The surface covered by this antibody Fv lay on fatty acid binding protein 7, brain, b, from Characoidei. It comprised a helical region with acidic and hydrophobic side chains, the loops beside it, and a neighbouring patch of polar strand residues. All structures and outcomes here were computed, not measured.

Target sequence: MDALCGSWKMVKSENVDDYLKALGHDDELRQIGNIVKPMITISQDGDTVVVKTETSVKSSESSFILGQELDHTTIDNRNCKSVVYVDEGQLVHVQKWDGNVTTITREVKDGQMIVTLTFEDAVAVCAYDRV

Starting binder: VH: EVQLVESGGGLIQPGGSLRLSCAASGFIFSLSWMSWVRQAPGKGLEWVSVIQSSGKTDYADSVKGRFTISRDNSKNTLYLQMNSLRAEDTAVYYCARELFDFFSYWGQGTLVTVSS VL: DIQMTQSPSSVSASVGDRVTITCRASQGDDAYTAWYQQKPGKAPKLLIYANTIPSSGVPSRFSGSGSGTDFTLTISSLQPEDFATYYCQQDYGTPETTFGPGTKVDIK

Modelled complex:
């Protein structure tokens, strides 16, 4: 968890379009998702993890209590039940809505934060550099 | 293909009421913020109202208390109930999908004429 | 509330001309600007959002620029299908939004 704290800027992404398409998003939202390069700030105070996301079109901030499921509205407007926990050095975020489940994992690998987004058969991978 | 089709416009006398509908397809309606934007003949664009994906609403001051925006996600339909209509409400009313505070898709509009 | 102006209110131009339209907000507070094209009898069409980003399918001759209170739409080489009215829009992170008064681009 300590290694993930700080500010990170996306430098590379793969298969984001496939992930957003699997979620059912239209062409305009997918265009935005394919071109933005977010900055993510992760902080932790005890069991509370705060994830701030800043893009050229929108900023958001979400607060989670590790292991506790809570209501969460995603930046793409999904009203989810979210749980965030640490597993084998990874920060795992599971989102459930309307009978669907997507999983987002964050880990530090070779000095980069690697974010993997999985929904059904779609797997997107995004690499972030520490700022 | 995205489609937004407005209906329900017409001629009405001042003080009357109309209900506009907008049928949506080609995008996830339940996740979208939806707005009404109007244009008086020969004039510019004026935002009227928004309903968020959460169901929260907001209105331009010129229509507060007279207009009510609503949605039915099971029918992919946006509504505008217009009461106590005035001559200055005469306009083409557009249904628009809002994406991050800008209007990515527009219907072709429905004309509302308020005159005696 | 925020007042929007556009300059010029109209312009006569020939095919191939460079056309520049300016939008100014009464307040500058990190707002984002969008630009819309509207042809007579038709609905507006989104051209540019977030100051500079072209909407899907928008020709490369359309570009947006600016920051703060001053924003510009540029048509680098005017085409016959570009004769229309252009509106800017700003949003200050509230549910309310404001459109500029429009700029009409006509054939010279």

Numbering ran sequentially along each chain, without an antibody scheme. Binder residues are marked VH or VL, and unmarked residues belong to the target. At the start, VH Arg97 formed a salt bridge with Asp26, VH Leu99 and VH Phe100 rested against Ile32, and the first VH loop reached from Gly24 to Arg78. VL met the helical region and the loop bearing Ser56 and Val57.

Step 1 concerned VH p.Trp33Asp + p.Ser54Asn, and predicted binding improved over the starting design. In CDR-H1, the bulky VH Trp33 had only grazed Asn77, whereas aspartate formed a hydrogen bond with it, a natural pairing of carboxylate and amide. In CDR-H2, VH Ser54 had lacked a lasting partner, and asparagine brushed Thr73 and Asn79. VH Ser53 also settled against Asn77, while VH Phe27 eased away from Asp26. The new hydrogen bond was a plausible source of the gain, but neither change was tested alone. The variant became the current lead.

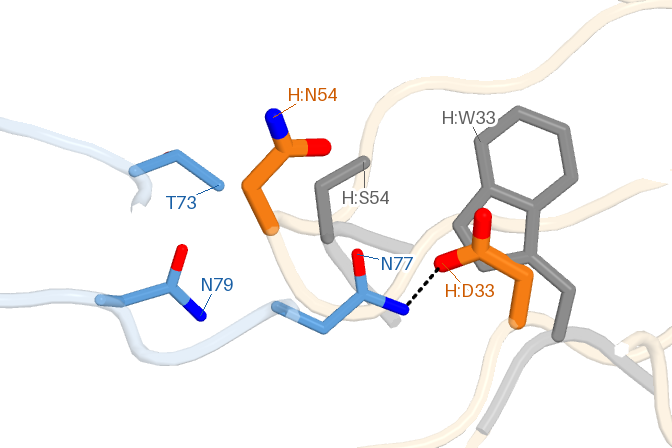
VH p.Trp33Asp + p.Ser54Asn near Thr73, Asn77 and Asn79, with old side chains in gray, new ones in orange and target residues in blue. Dashes in these pictures mark polar contacts in a single prediction; the text counts only contacts that most of the models share.

Step 2 assessed the VH p.Ile28Thr variant, whose modelled binding was stronger than that of the current lead. Isoleucine at this CDR-H1 position had made only glancing contact with Gly24. Threonine, also branched but carrying a hydroxyl, hydrogen-bonded to that residue's backbone. Glycine offers little except backbone, which probably explained the preference for a polar partner. Glu28 also gained a salt bridge from VH Arg97 and a hydrogen bond from VH Ser104. The change was kept.

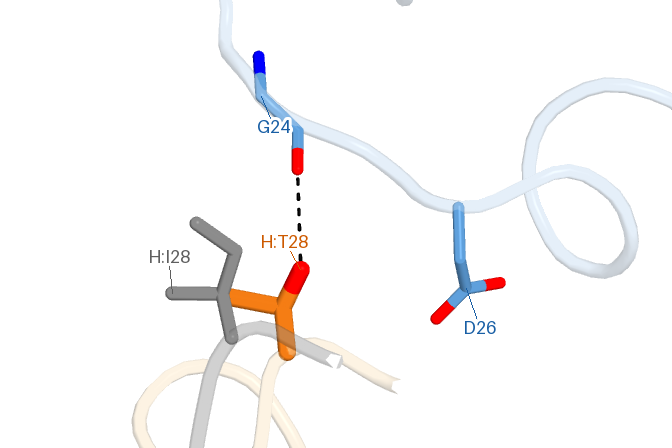
VH p.Ile28Thr beside Gly24 and Asp26 of the target.

In step 3, VH p.Leu31Ala + p.Arg97Leu was predicted to lower affinity sharply. VH Leu31 in CDR-H1 had lain against His25 and Arg78, with its backbone bonded to Asn77, and VH Arg97 in CDR-H3 had paired with Asp26 and Glu28. The variant could not be placed reliably on the target, so its contacts were unknown. Lost hydrophobic bulk, lost positive charge or both could have been responsible. Neither change was retained.

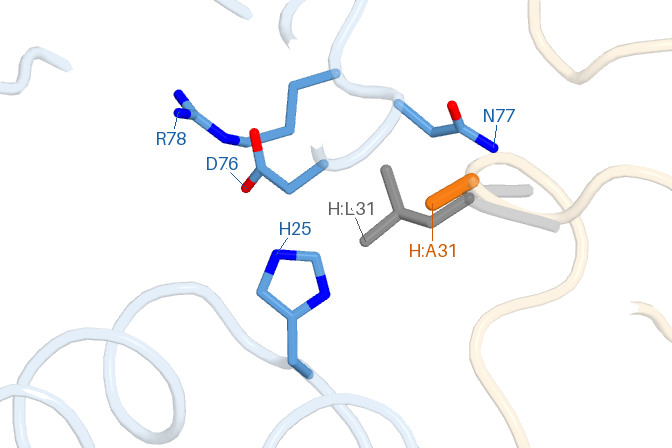
VH p.Leu31Ala, laid onto the earlier design's pose, near His25, Asp76, Asn77 and Arg78.

For computed binding, the step 4 pair VH p.Leu99Ile + p.Phe100Lys was highly detrimental. Within CDR-H3, isoleucine preserved the contacts of VH Leu99 with Glu28, Leu29 and Ile32. Lysine still reached Val57 and Lys58 but gave up the hold of VH Phe100 on Leu29 and Ile32. A positive charge next to Lys58, replacing a ring on a hydrophobic patch, looked unfavourable, although the altered branching at VH position 99 might also have mattered. New contacts from VH Thr28 to Asp26 and from VH Leu31 to Leu29 did not compensate, and the pair was dropped.

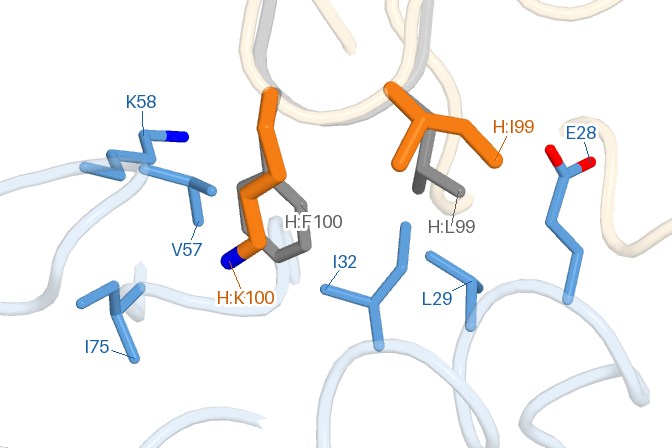
VH p.Leu99Ile + p.Phe100Lys among Glu28, Leu29, Ile32, Val57, Lys58 and Ile75.

With VH p.Arg97Tyr + VL p.Tyr49Asp engineered in at step 5, the binder was expected to be a much looser partner. VH Tyr97 touched Asp26 and hydrogen-bonded to it, but a neutral ring could not reproduce arginine's salt bridges to Asp26 and Glu28. The bond from VH Ser104 to Glu28 also disappeared. In the framework, VL Tyr49 had leaned on Ile32, which the short, charged aspartate scarcely reached. Both changes made the binder more negative near an acidic region, so either could have hurt. The current lead stood.

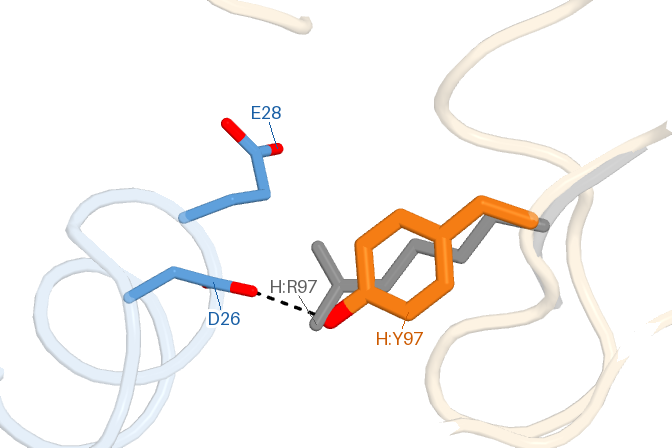
VH p.Arg97Tyr facing Asp26 and Glu28.

Step 6 brought VH p.Ser32Asn + p.Ser53Gly, and predicted binding worsened greatly. VH Ser32 in CDR-H1 had just skimmed Asn77. VH Ser53 had nestled against that residue and bonded to its backbone, while using its own backbone to bond with Asn79. No dependable arrangement of the complex emerged for the variant. Crowding by asparagine or added loop flexibility from glycine remained conjecture, and both changes were discarded.

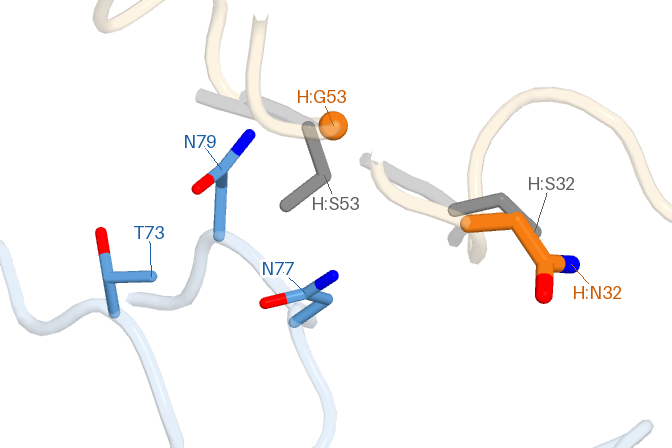
VH p.Ser32Asn + p.Ser53Gly with Thr73, Asn77 and Asn79.

The variant in step 7 was VL p.Tyr49Phe, and its modelled binding was on par with that of the current lead. Phenylalanine covered Ile32 as tyrosine had. This suggested that the ring did the useful work against the aliphatic side chain and that the hydroxyl was dispensable. The current lead kept its tyrosine.

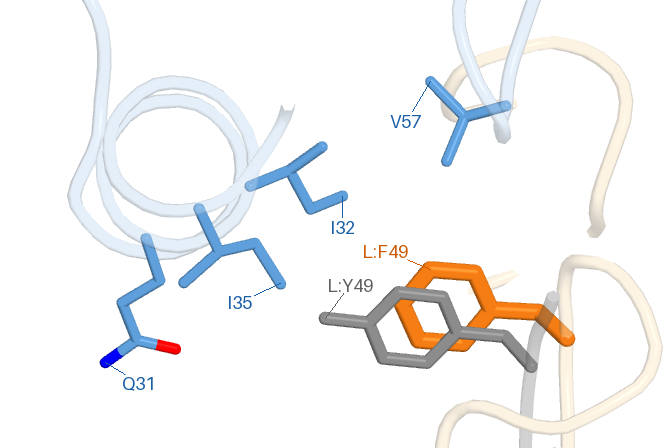
VL p.Tyr49Phe next to Gln31, Ile32, Ile35 and Val57.

In silico, VH p.Ser53Ala left affinity essentially unaltered at step 8. Serine's hydrogen bonds with Asn77 and Asn79 gave way to faint contact with the same residues. Those bonds apparently contributed little net benefit, perhaps because polar groups must give up water before bonding across an interface. Serine stayed.

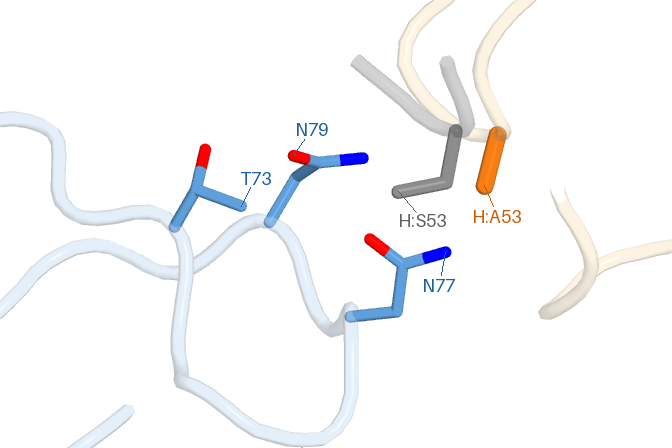
VH p.Ser53Ala beside Thr73, Asn77 and Asn79.

At step 9, VH p.Phe27Tyr + p.Ser53Met was severely detrimental to predicted binding. VH Phe27 in CDR-H1 had been in slight contact with Asp26, and VH Ser53 had sat close to Asn77 and Asn79. The variant's placement was too uncertain to yield new contacts. Methionine may have been too long for a site that accepted serine and alanine, but an effect of the added tyrosine hydroxyl could not be excluded. The pair was set aside.

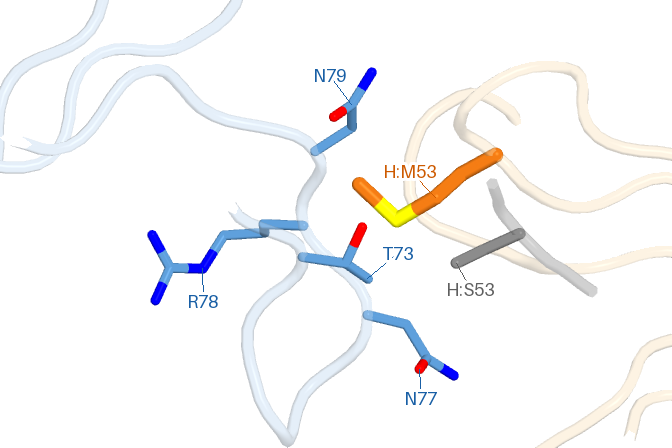
VH p.Ser53Met with Thr73, Asn77, Arg78 and Asn79.

Once VH p.Leu31His was introduced in step 10, the target was predicted to find the binder a looser partner. Histidine maintained the backbone bond to Asn77 and the contact with Arg78, but lost leucine's contact with His25. Glu28 gained a hydrogen bond from VL Ser55 while parting from VH Arg97, VH Ser104 and VH Tyr105. The polar imidazole seemed to suit this spot less well than a hydrophobic side chain, and leucine remained.

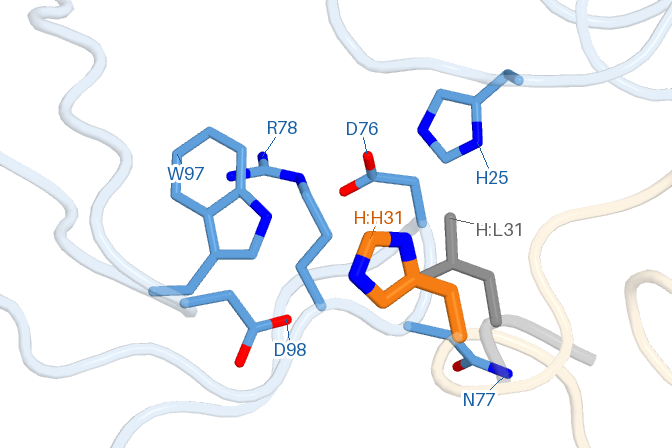
VH p.Leu31His near target residues including His25, Asn77, Arg78 and Trp97.

Step 11 combined VH p.Ser53Gly + VL p.Tyr49Phe, and computed binding became far weaker. Glycine lost serine's hydrogen bonds and hardly met Asn77 and Asn79, while VL Phe49 lay against Val57 as well as Ile32. Because the VL change had been neutral alone, suspicion fell on glycine. Alanine had shed the same bonds without penalty, so greater backbone freedom was a likelier cause than the missing hydroxyl. The current lead was unchanged.

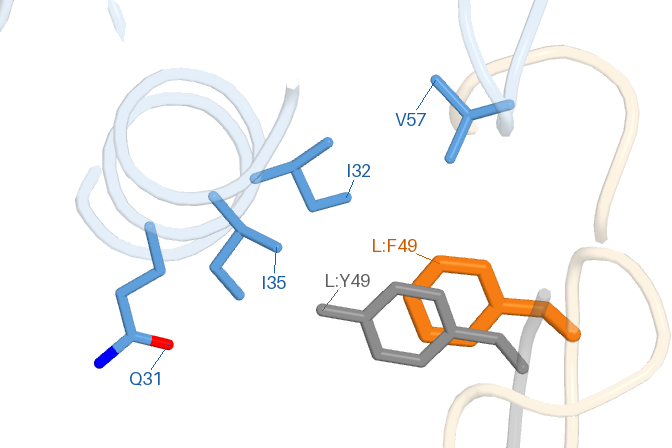
VL p.Tyr49Phe among Gln31, Ile32, Ile35 and Val57.

Step 12 examined the VH p.Glu98Arg variant, whose predicted binding was stronger than that of the current lead. Neither residue at this CDR-H3 position made persistent contact with the target, and elsewhere VH Phe100 lost touch with Leu29. The contacts therefore did not explain the gain. Reversing the charge might have improved longer-range attraction to the acidic region or influenced the loop's shape. The change was carried forward.

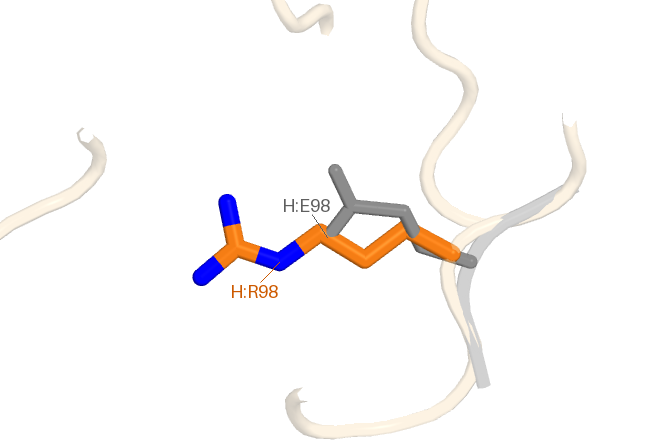
VH p.Glu98Arg, with no target residue close enough to be drawn.

In step 13, VH p.Ser104Leu lowered the computed affinity. This CDR-H3 serine had hydrogen-bonded to Glu28, whereas leucine could only press against it. The salt bridge from VH Arg97 to Glu28 was lost, as were the contacts of VH Phe27 and VH Thr28 with Asp26. A bulky nonpolar group probably made a poor neighbour for the carboxylate, and the change was rejected.

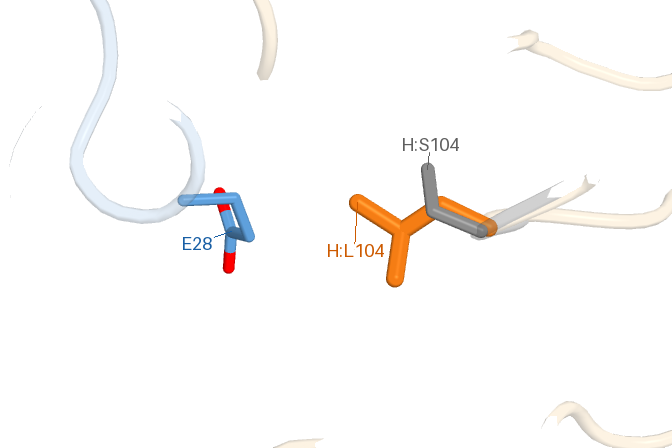
VH p.Ser104Leu beside Glu28.

For modelled binding, VH p.Ser104Tyr in step 14 was detrimental. Despite its hydroxyl, tyrosine rested on Glu28 without reproducing serine's hydrogen bond. VH Arg97 again parted from Glu28, and VH Thr28 lost its bond to the Asp26 backbone. Together with the leucine result, this suggested that small size mattered here and that a hydroxyl helped only at a suitable distance. Serine was retained.

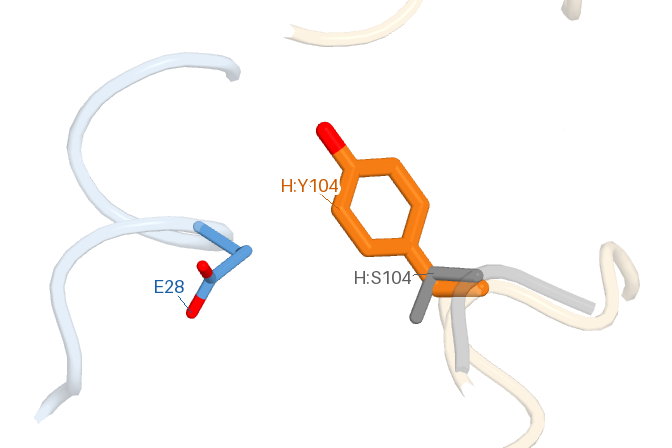
VH p.Ser104Tyr next to Glu28.

With VH p.Leu31Phe + VL p.Pro95Asp built in at step 15, the binder was expected to be a tighter partner. Phenylalanine preserved leucine's contacts with His25, Asn77 and Arg78 and extended to Gly24 and Trp97. VL position 95, in CDR-L3, had no stable target contact before or after. VH Tyr105 engaged Asp26 as VH Thr28 released it, and VH Ser53 traded packing against Asn77 for a further hydrogen bond to Asn79. The broad hydrophobic ring offered the most direct explanation, although an indirect contribution from VL Asp95 remained possible. Both changes entered the current lead.

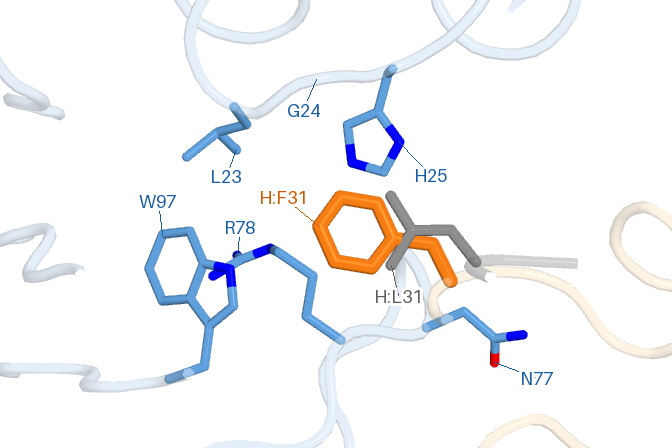
VH p.Leu31Phe among Leu23, Gly24, His25, Asn77, Arg78 and Trp97.

Step 16 concerned VH p.Phe31Tyr + VL p.Asp30Asn, and predicted binding held about level. Tyrosine kept the ring's contacts, reached Leu23, and hydrogen-bonded to Trp97 and the Leu23 backbone. VL position 30 in CDR-L1 had no regular partner in either form, though VL Tyr32 gained a bond to the Thr55 backbone. The cost of taking the hydroxyl out of water may have offset its new bonds. The pair was not adopted.

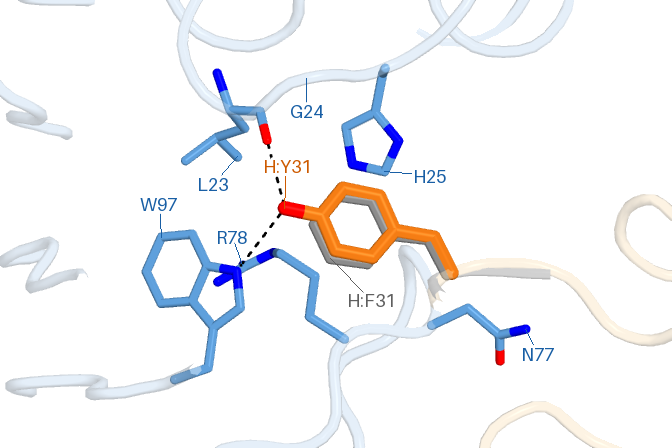
VH p.Phe31Tyr with Leu23, Gly24, His25, Asn77, Arg78 and Trp97.

The best design overall came from step 15 and carried VH p.Ile28Thr + p.Leu31Phe + p.Trp33Asp + p.Ser54Asn + p.Glu98Arg, together with VL p.Pro95Asp. Its interface was modelled with confidence, and its predicted binding was far better than that of the starting design.

Final binder: VH: EVQLVESGGGLIQPGGSLRLSCAASGFTFSFSDMSWVRQAPGKGLEWVSVIQSNGKTDYADSVKGRFTISRDNSKNTLYLQMNSLRAEDTAVYYCARRLFDFFSYWGQGTLVTVSS VL: DIQMTQSPSSVSASVGDRVTITCRASQGDDAYTAWYQQKPGKAPKLLIYANTIPSSGVPSRFSGSGSGTDFTLTISSLQPEDFATYYCQQDYGTDETTFGPGTKVDIK

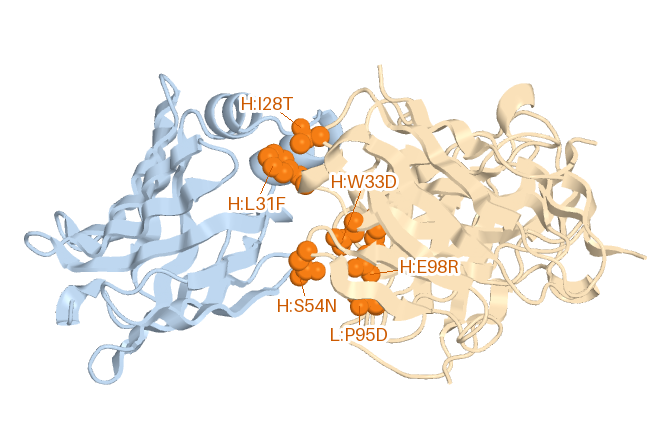
The whole final complex, with the target in pale blue, the binder in pale orange and side chains that differ from the start as orange spheres.

Taken together, the predictions favoured hydrophobic cover for Leu29, Ile32 and Val57, supplied by VH Leu99, VH Phe100, VH Phe102 and an aromatic ring at VL position 49. They favoured phenylalanine or tyrosine at VH position 31, against His25, Arg78 and Trp97, flanked by short hydrogen-bonding residues: VH Thr28 for the Gly24 backbone and VH Asp33 for Asn77. Around Asp26 and Glu28, they preferred arginine at VH position 97, another beside it at 98, and a small polar residue at VH position 104, although Glu28 took its hydrogen bond from VL Ser55 in the final model.

The predictions disfavoured histidine at VH position 31 and bulk at VH position 104. On the less certain evidence of paired changes, they also argued against shrinking VH position 31, neutralising VH Arg97, putting charges on the hydrophobic patch, or straying from serine or alanine at VH position 53 to flexible glycine or long methionine.